# A nanobody against a bacterial cupin

The target is a bacterial protein of the quercetin dioxygenase-like cupin family, and the binder is a 119-residue nanobody.

Target sequence: MKRLVLAAASLLPVFAACAQQAPQAQEQQMRIQRNGSQPSQKGPADWFTGSVRIDPLTIAEDPRFGVASVTFEPGARTAWHTHPLGQTLIVTAGLGWTQCEGEAVVEIRPGDVIWCPPGHRHWHGASPGSAMTHIAIQESLNGKMVEWFEHVPDAVYLAGPAEAR

Starting nanobody: EVQLVESGGGLVQPGGSLRLSCAASGFTDILAVMSWVRQAPGKGLEWVSYINIYNDATNYADSVKGRFTISRDNSKNTLYLQMNSLRAEDTASYYCARAHFFDRTKPVWGQGTLVTVSS

Folding the sequences together gives this model.
């Protein structure tokens, strides 16, 4: 029996267009999502090295961007990735490391705001000795917020920030 | 392996009702969007409805608004489409689809279920 491979290109625009065209005619009300009221998600092994917890924070109907709090155990980090419209990180706890491709690893601390421009490959995660939590904010372009690449090997990760002496 | 299996289609008279189901397996992530999409005989694909799994926000195509209701049951990992006041133009194959919220360009599709609305 021949599997009907529907043309993915023709289906992708329909699916993405529906999310973009959905009318938002609901009555506007302030909403509060209480801390701990939603299940946490384990960070997929395809996207992360080590143990990572994702807590979704997007509570308004807004197809333009996603917000999540992401907690990394010591040594845990993302794979290399890009965002078609860039990414903002806000560190809320712990001690993190990040790197844009072609640049040195840098340390990030609570209160720091990191902007990674569109299309730039980068990674972020905890330091080897401390956990780290950051809020991640990224916009959607035609249904896509992120493109994932290869995992960051220990040798690259452990090079560490130059100022960590 | 992730899979979506639709059921509940059939033959119904105009003004009748049907409830479609989409059983999902292999998915554990709540960061997803699920949709119903239909294809009438000889026509292109038409989006019908979606639900954002993480916040339960829903929306509908104008052609079905007020007649169709999308819902889900997380305990059964199942998506539903309640179709009321059916019309001949609702005759189509109905597909359910699921994509990750962060990358909606890579949906998983079901095999579809046929709904025929005829006197």
């Amino acid at each position: 029996m021949k599997r009907l491979v529907l043309a993915a290109a023709s289906l992708l625009p329909v699916f993405a267009a529906c999310a973009q065209q959905a009318p938002q005619a609901q009555e506007q009300q302030m909403r509060i999502q209480r801390n701990g009221s939603q299940p946490s998600q384990k960070g997929p092994a395809d996207w992360f090295t080590g143990s990572v917890r994702i807590d979704p924070l997007t509570i308004a109907e807004d197809p333009r961007f996603g917000v999540a709090s992401v907690t990394f155990e010591p040594g845990a980090r993302t794979a290399w990735h890009t965002h078609p419209l860039g990414q903002t990180l806000i560190v809320t706890a712990g001690l993190g490391w990040t790197q844009c491709e072609g640049e040195a690893v840098v340390e990030i601390r609570p209160g720091d705001v990191i902007w990674c421009p569109p299309g730039h490959r980068h990674w972020h995660g905890a330091s080897p000795g401390s956990a780290m939590t950051h809020i991640a904010i990224q916009e959607s372009l035609n249904g896509k917020m992120v493109e994932w690449f290869e995992h960051v090997p220990d040798a690259v990760y452990l090079a560490g920030p130059a100022e960590a002496r | 392996e992730v899979q979506l299996v639709e059921s509940g289609g059939g033959l119904v008279q105009p003004g009748g009702s049907l409830r479609l189901s989409c059983a999902a397996s292999g998915f554990t992530d709540i960061l997803a969007v699920m949709s119903w999409v239909r294809q009438a005989p000889g026509k292109g694909l038409e989006w019908v409805s979606y639900i954002n799994i993480y916040n339960d926000a829903t929306n509908y195509a104008d052609s079905v608004k007020g007649r169709f209701t999308i819902s889900r049951d997380n305990s059964k990992n199942t998506l539903y489409l309640q179709m009321n006041s059916l019309r001949a133009e609702d005759t189509a194959s109905y597909y359910c689809a699921r994509a990750h919220f962060f990358d909606r360009t890579k949906p998983v599709w079901g095999q579809g279920t046929l709904v025929t609305v005829s006197s």

The site spans a largely hydrophobic helix near the target's N-terminus, strand residues around P56 and G66, and loops carrying Q41, D62 and M145. Residues are numbered sequentially along each chain, not by an antibody scheme. All structures and effects on binding described here are computed, not measured. Each round edits the baseline, the best design up to that point.

## The CDR loops across the site

Round 1 makes D29N+R104M+T105V. Binder D29 grazes target Q41, T105 skims the loop around target G143, and R104 lies against G143, with a hydrogen bond between their backbones. The variant comes out behind in the prediction. It has no reliable pose, so the loss cannot be traced to a particular edit.

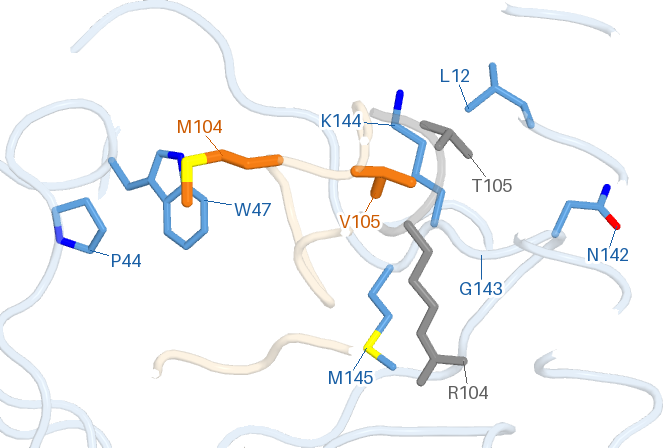
R104M+T105V, overlaid on the earlier pose near target G143 and K144, with old side chains gray, new ones orange and target residues blue. The close-ups each come from a single predicted structure, whose polar contacts are dashed; the text counts only contacts that most of the models share.

Round 2 tries Y50D+N52G, at CDR2 positions that only brush target E61. Predicted affinity decreases, and the model cannot place the binder with confidence. An aspartate may be unwelcome beside this acidic loop, and glycine may loosen CDR2.

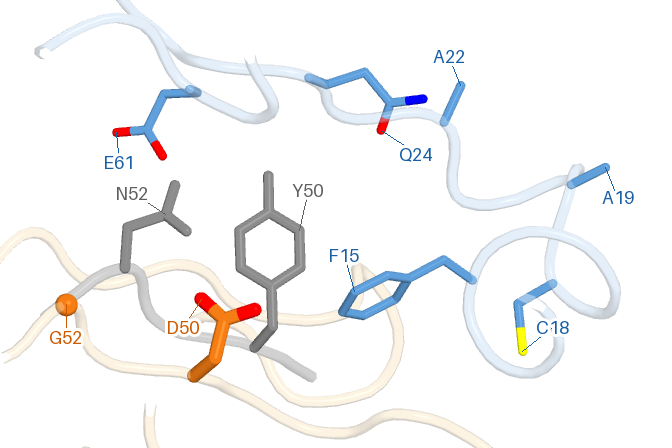
Y50D+N52G with target A22, Q24 and E61.

In round 3, T28S+R104V changes a residue at the fringe of target Q41 and the arginine bonded to target G143. The pair is predicted to be damaging, and the pose is uncertain. Valine's β-branch could hinder the backbone pairing, though the serine's share is unknown.

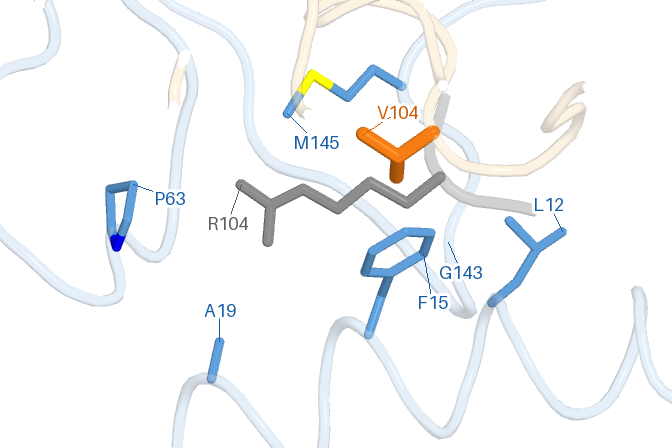
R104V with target F15, A19 and G143.

Round 4 is I30Y+F101H. Binder I30 rests on target P39 and Q41 and hydrogen-bonds to Q41 through its backbone, while F101 sits against target G66 and M145. This design falls behind in the prediction, without a dependable pose. Tyrosine may be too bulky for its spot, or histidine too polar.

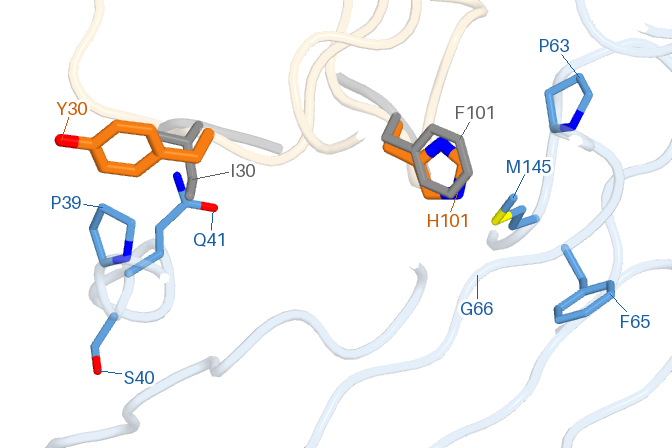
I30Y+F101H with target P39, Q41, G66 and M145.

## CDR3 beside target M145

Round 5 combines N55R+F102I+D103W. Binder N55 lies at the edge of target T58–E61, F102 contacts target M145 and pairs with its backbone, and D103 leans on target K144. Predicted affinity decreases, and no clear pose emerges. Losing the aromatic ring or the acid next to the lysine could each contribute.

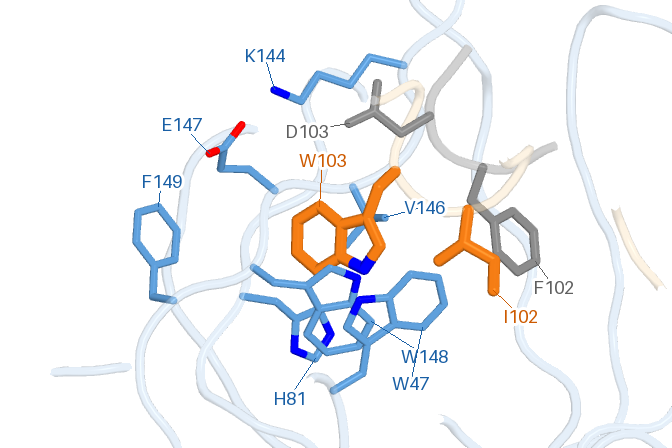
F102I+D103W, overlaid on the earlier pose, with target W47, K144 and W148.

Round 6 makes F102W alone, at the residue paired with target M145. The edit is predicted to be advantageous and enters the baseline. Tryptophan keeps the backbone bond and extends the packing to target W47, I54 and W148, so the larger ring probably fills a hydrophobic pocket more completely. The pose shifts, and salt bridges form from binder D103 to target K144 and from binder K106 to target E147, although D103 also nears the like-charged E147.

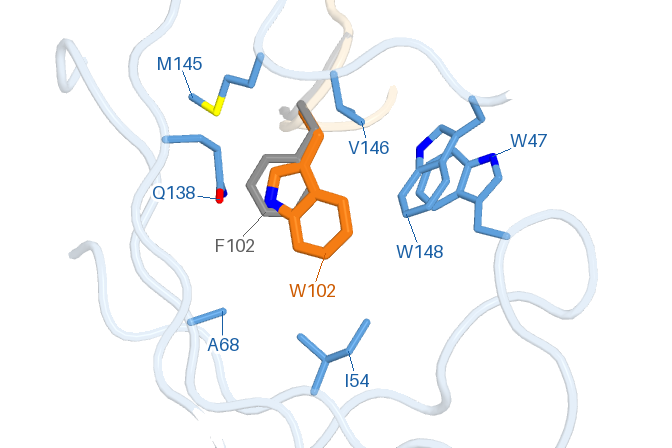
F102W with target W47, I54, M145 and W148.

## CDR2 and the target's P56–P63 stretch

Round 7 introduces N52I+Y54F. In the current pose, binder N52 has no consistent partner and Y54 lies on target Q38 and P56. The pair comes out ahead in the prediction and is carried forward. As the binder resettles, I52 meets target P63, F54 covers target P56 and T58, and binder D29 hydrogen-bonds to target Q41. Nonpolar side chains plausibly suit these proline surfaces, though this round does not separate the two edits.

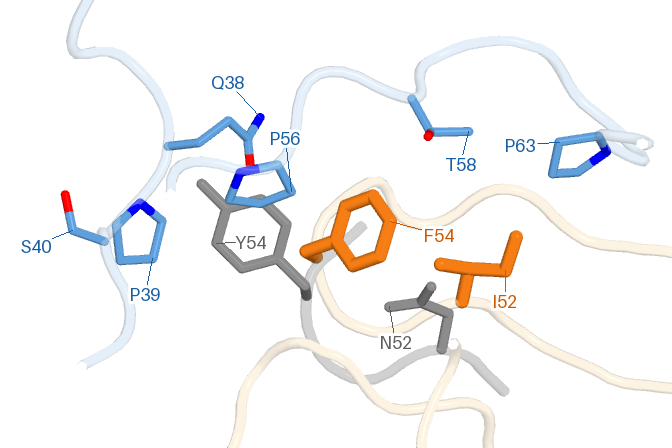
N52I+Y54F with target P56, T58 and P63.

Round 8 tests L31R+Y50S+I52E. Binder L31 touches target Q41 and I54, Y50 now hydrogen-bonds to target D62, and I52 rests on target P63. Predicted affinity decreases sharply, and the pose is unresolved. Two hydrophobic contact residues become charged, and serine may be too short to reach D62.

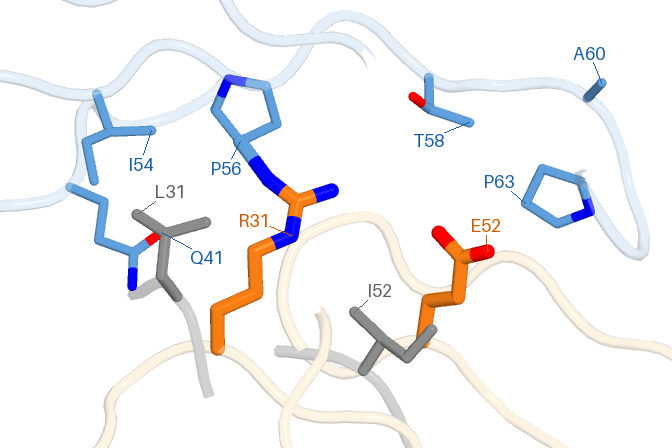
L31R+I52E with target Q41, I54 and P63.

Round 9, Y50N+F54R+W102F, alters the binder's bond to target D62, its ring on target P56 and T58, and its tryptophan in the pocket by target M145. The set is predicted to be severely damaging, and no trustworthy pose results. Undoing the gain at 102 likely accounts for some of this, and the CDR2 edits may add to it.

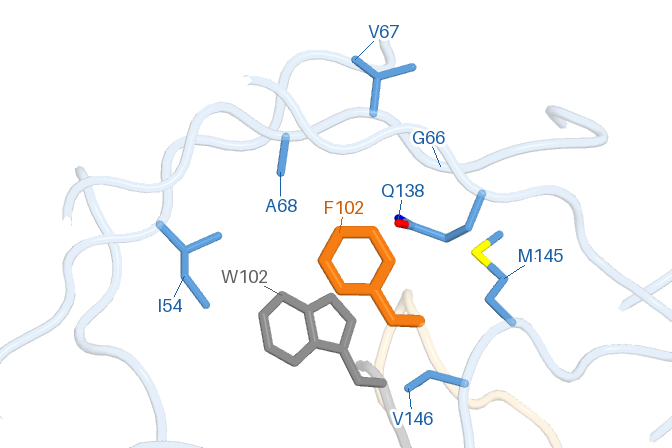
W102F with target I54, G66 and M145.

Round 10 applies F54Y, returning a hydroxyl to the ring on target P56 and T58. The tyrosine comes out behind in the prediction. It keeps that packing and even adds a hydrogen bond to the T58 backbone, but the pose moves and binder F101 loses target G66. The new bond apparently does not repay the displacement or the cost of stripping water from the hydroxyl.

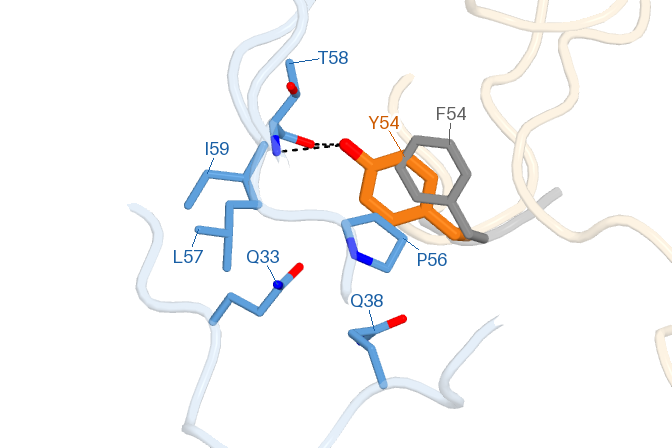
F54Y with target Q38, P56 and T58.

## CDR3 at target G143, and the neighboring CDRs

Round 11 makes only R104L, where the arginine touches target G143 and pairs with its backbone. The edit is predicted to be tolerated, with about the same result, and the baseline stands. Leucine keeps both interactions, suggesting that the positive charge is dispensable. Elsewhere, binder Y50 gains a hydrogen bond to the backbone of target E61, while binder N59 loses one to target D62.

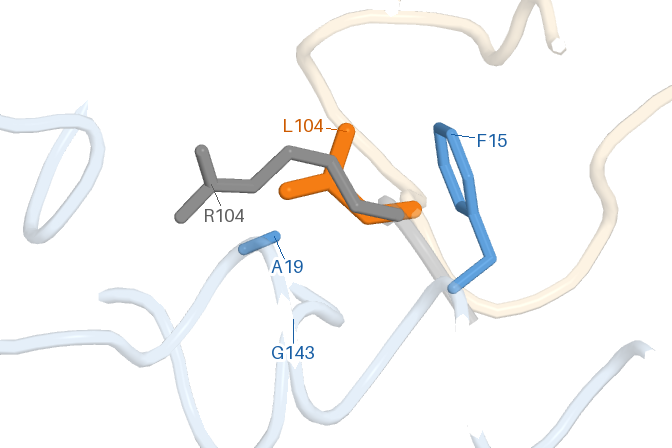
R104L, with the old binder overlaid on the new pose, beside target F15, A19 and G143.

Round 12 pairs I52E+F54M, replacing the binder's contacts with target P63 and with target P56 and T58. It lands far behind in the prediction, with no convincing pose. As in round 8, the glutamate would sit near acidic target E61 and D62, a likely source of repulsion. Methionine also lacks a flat ring to lay on the proline.

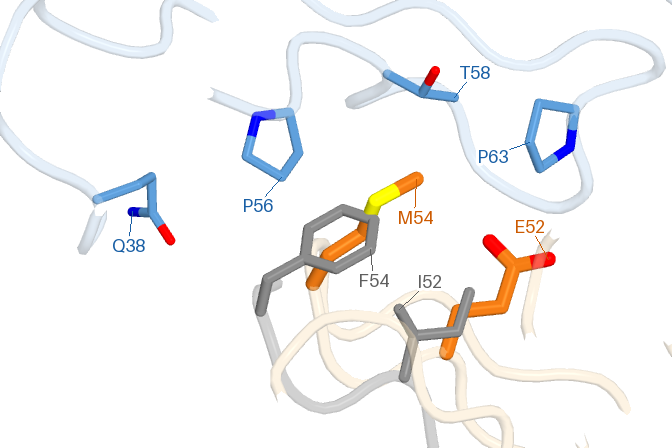
I52E+F54M with target P56, T58 and P63.

Round 13 brings W102F+R104L+P107K. Binder W102 occupies the pocket by target M145, R104 pairs with target G143, and P107 currently has no stable contact. Predicted affinity decreases steeply. Both backbone pairings survive, L104 adds target V14 and K107 reaches target L12, but F102 touches only target G66 and M145, giving up W47, I54 and W148. The shifted pose also breaks the bonds from binder D29 and L31 to target Q41. Since R104L alone is neutral, the underfilled pocket is a likely cause, though the lysine may contribute.

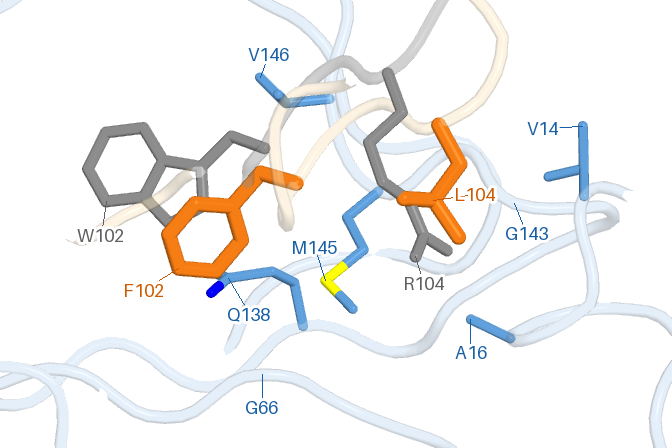
W102F+R104L with target V14, G66, G143 and M145.

Round 14 is I30S+L31A+T105V. Together, binder I30 and L31 cover target P39, Q41, I54 and P56, and both backbones bond to Q41; T105 only skirts target N142–K144. The combination is predicted to be highly damaging, and its pose is in doubt. Shrinking both CDR1 side chains probably removes useful hydrophobic packing, but T105V is not separated from them.

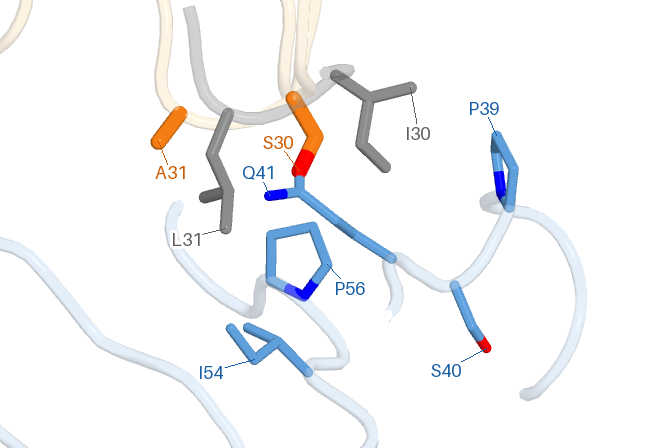
I30S+L31A, overlaid on the earlier pose, with target P39, Q41, I54 and P56.

## CDR2 near target T58 and D62

Round 15 makes N55S, at an asparagine that hydrogen-bonds to the backbone of target T58. Predicted affinity is essentially unchanged, so the baseline keeps N55. In a shifted pose, the serine's backbone bonds to target R31, while binder D29 and L31 lose their hydrogen bonds to target Q41. These exchanges appear to cancel out.

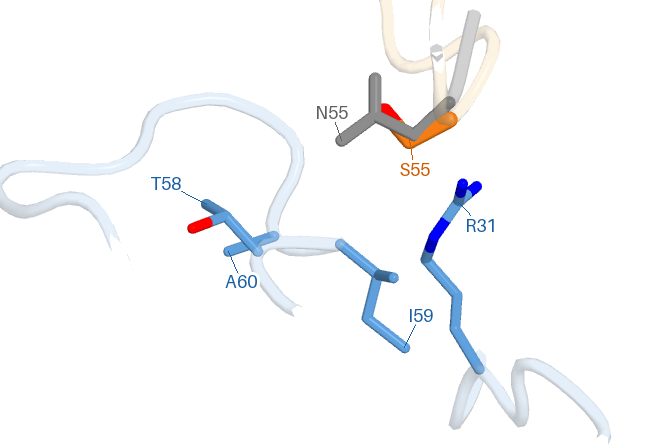
N55S with target R31 and T58.

Round 16 joins Y50K+N55S+R104L, at binder residues that hydrogen-bond to target D62, T58 and G143, respectively. Predicted affinity increases, and this becomes the baseline. K50 forms a salt bridge with D62, S55 bonds to target R31, and L104 keeps G143 while reaching target F15 and A19 on the helix. Binder A99 also meets F15, although binder D29, L31 and N59 lose hydrogen bonds. The serine and leucine are each neutral alone, which points to the lysine's charge pairing, but the edits may depend on one another.

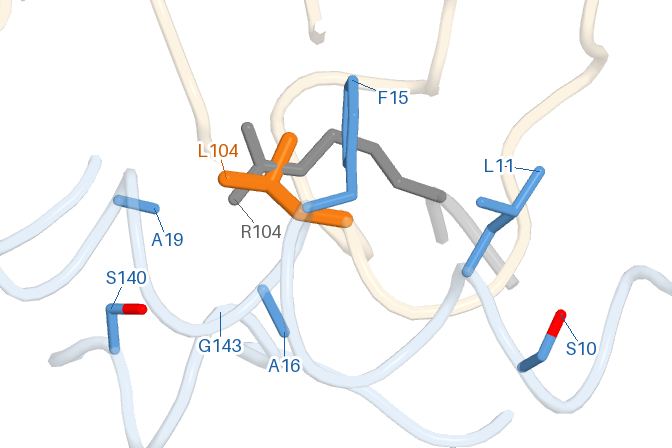
R104L with target F15, A19 and G143.

## The interface as a whole

The best design carries Y50K+N52I+Y54F+N55S+F102W+R104L. It comes out far ahead of the start in the prediction, with a confidently modelled interface.

Best design: EVQLVESGGGLVQPGGSLRLSCAASGFTDILAVMSWVRQAPGKGLEWVSKIIIFSDATNYADSVKGRFTISRDNSKNTLYLQMNSLRAEDTASYYCARAHFWDLTKPVWGQGTLVTVSS

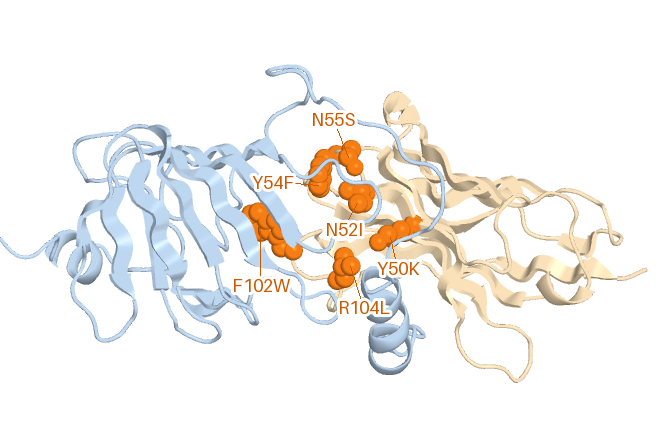
The whole complex, with the target pale blue, the binder pale orange and side chains that differ from the start as orange spheres.

In CDR3, the predictions favor tryptophan at 102, filling the pocket of target W47, I54, M145 and W148, with binder F101 alongside and D103 facing target K144. Positions 102 and 104 pair with the target's backbone, and 104 accepts arginine or leucine. Binder L45, P107 and W109 provide a nonpolar surface for the target's helix.

In CDR2, they favor phenylalanine over tyrosine at 54 and, on evidence from combined edits, isoleucine at 52 against target P63 and lysine at 50 opposite target D62. Position 55 accepts asparagine or serine. In CDR1, they favor keeping hydrophobic bulk at 30 and 31.

The features to avoid, mostly inferred from combined edits, are acids at 50 or 52, smaller side chains at 102, and charges on the hydrophobic contacts at 31 and 54. An added hydrogen bond is no guarantee of a predicted gain, especially when packing is lost elsewhere.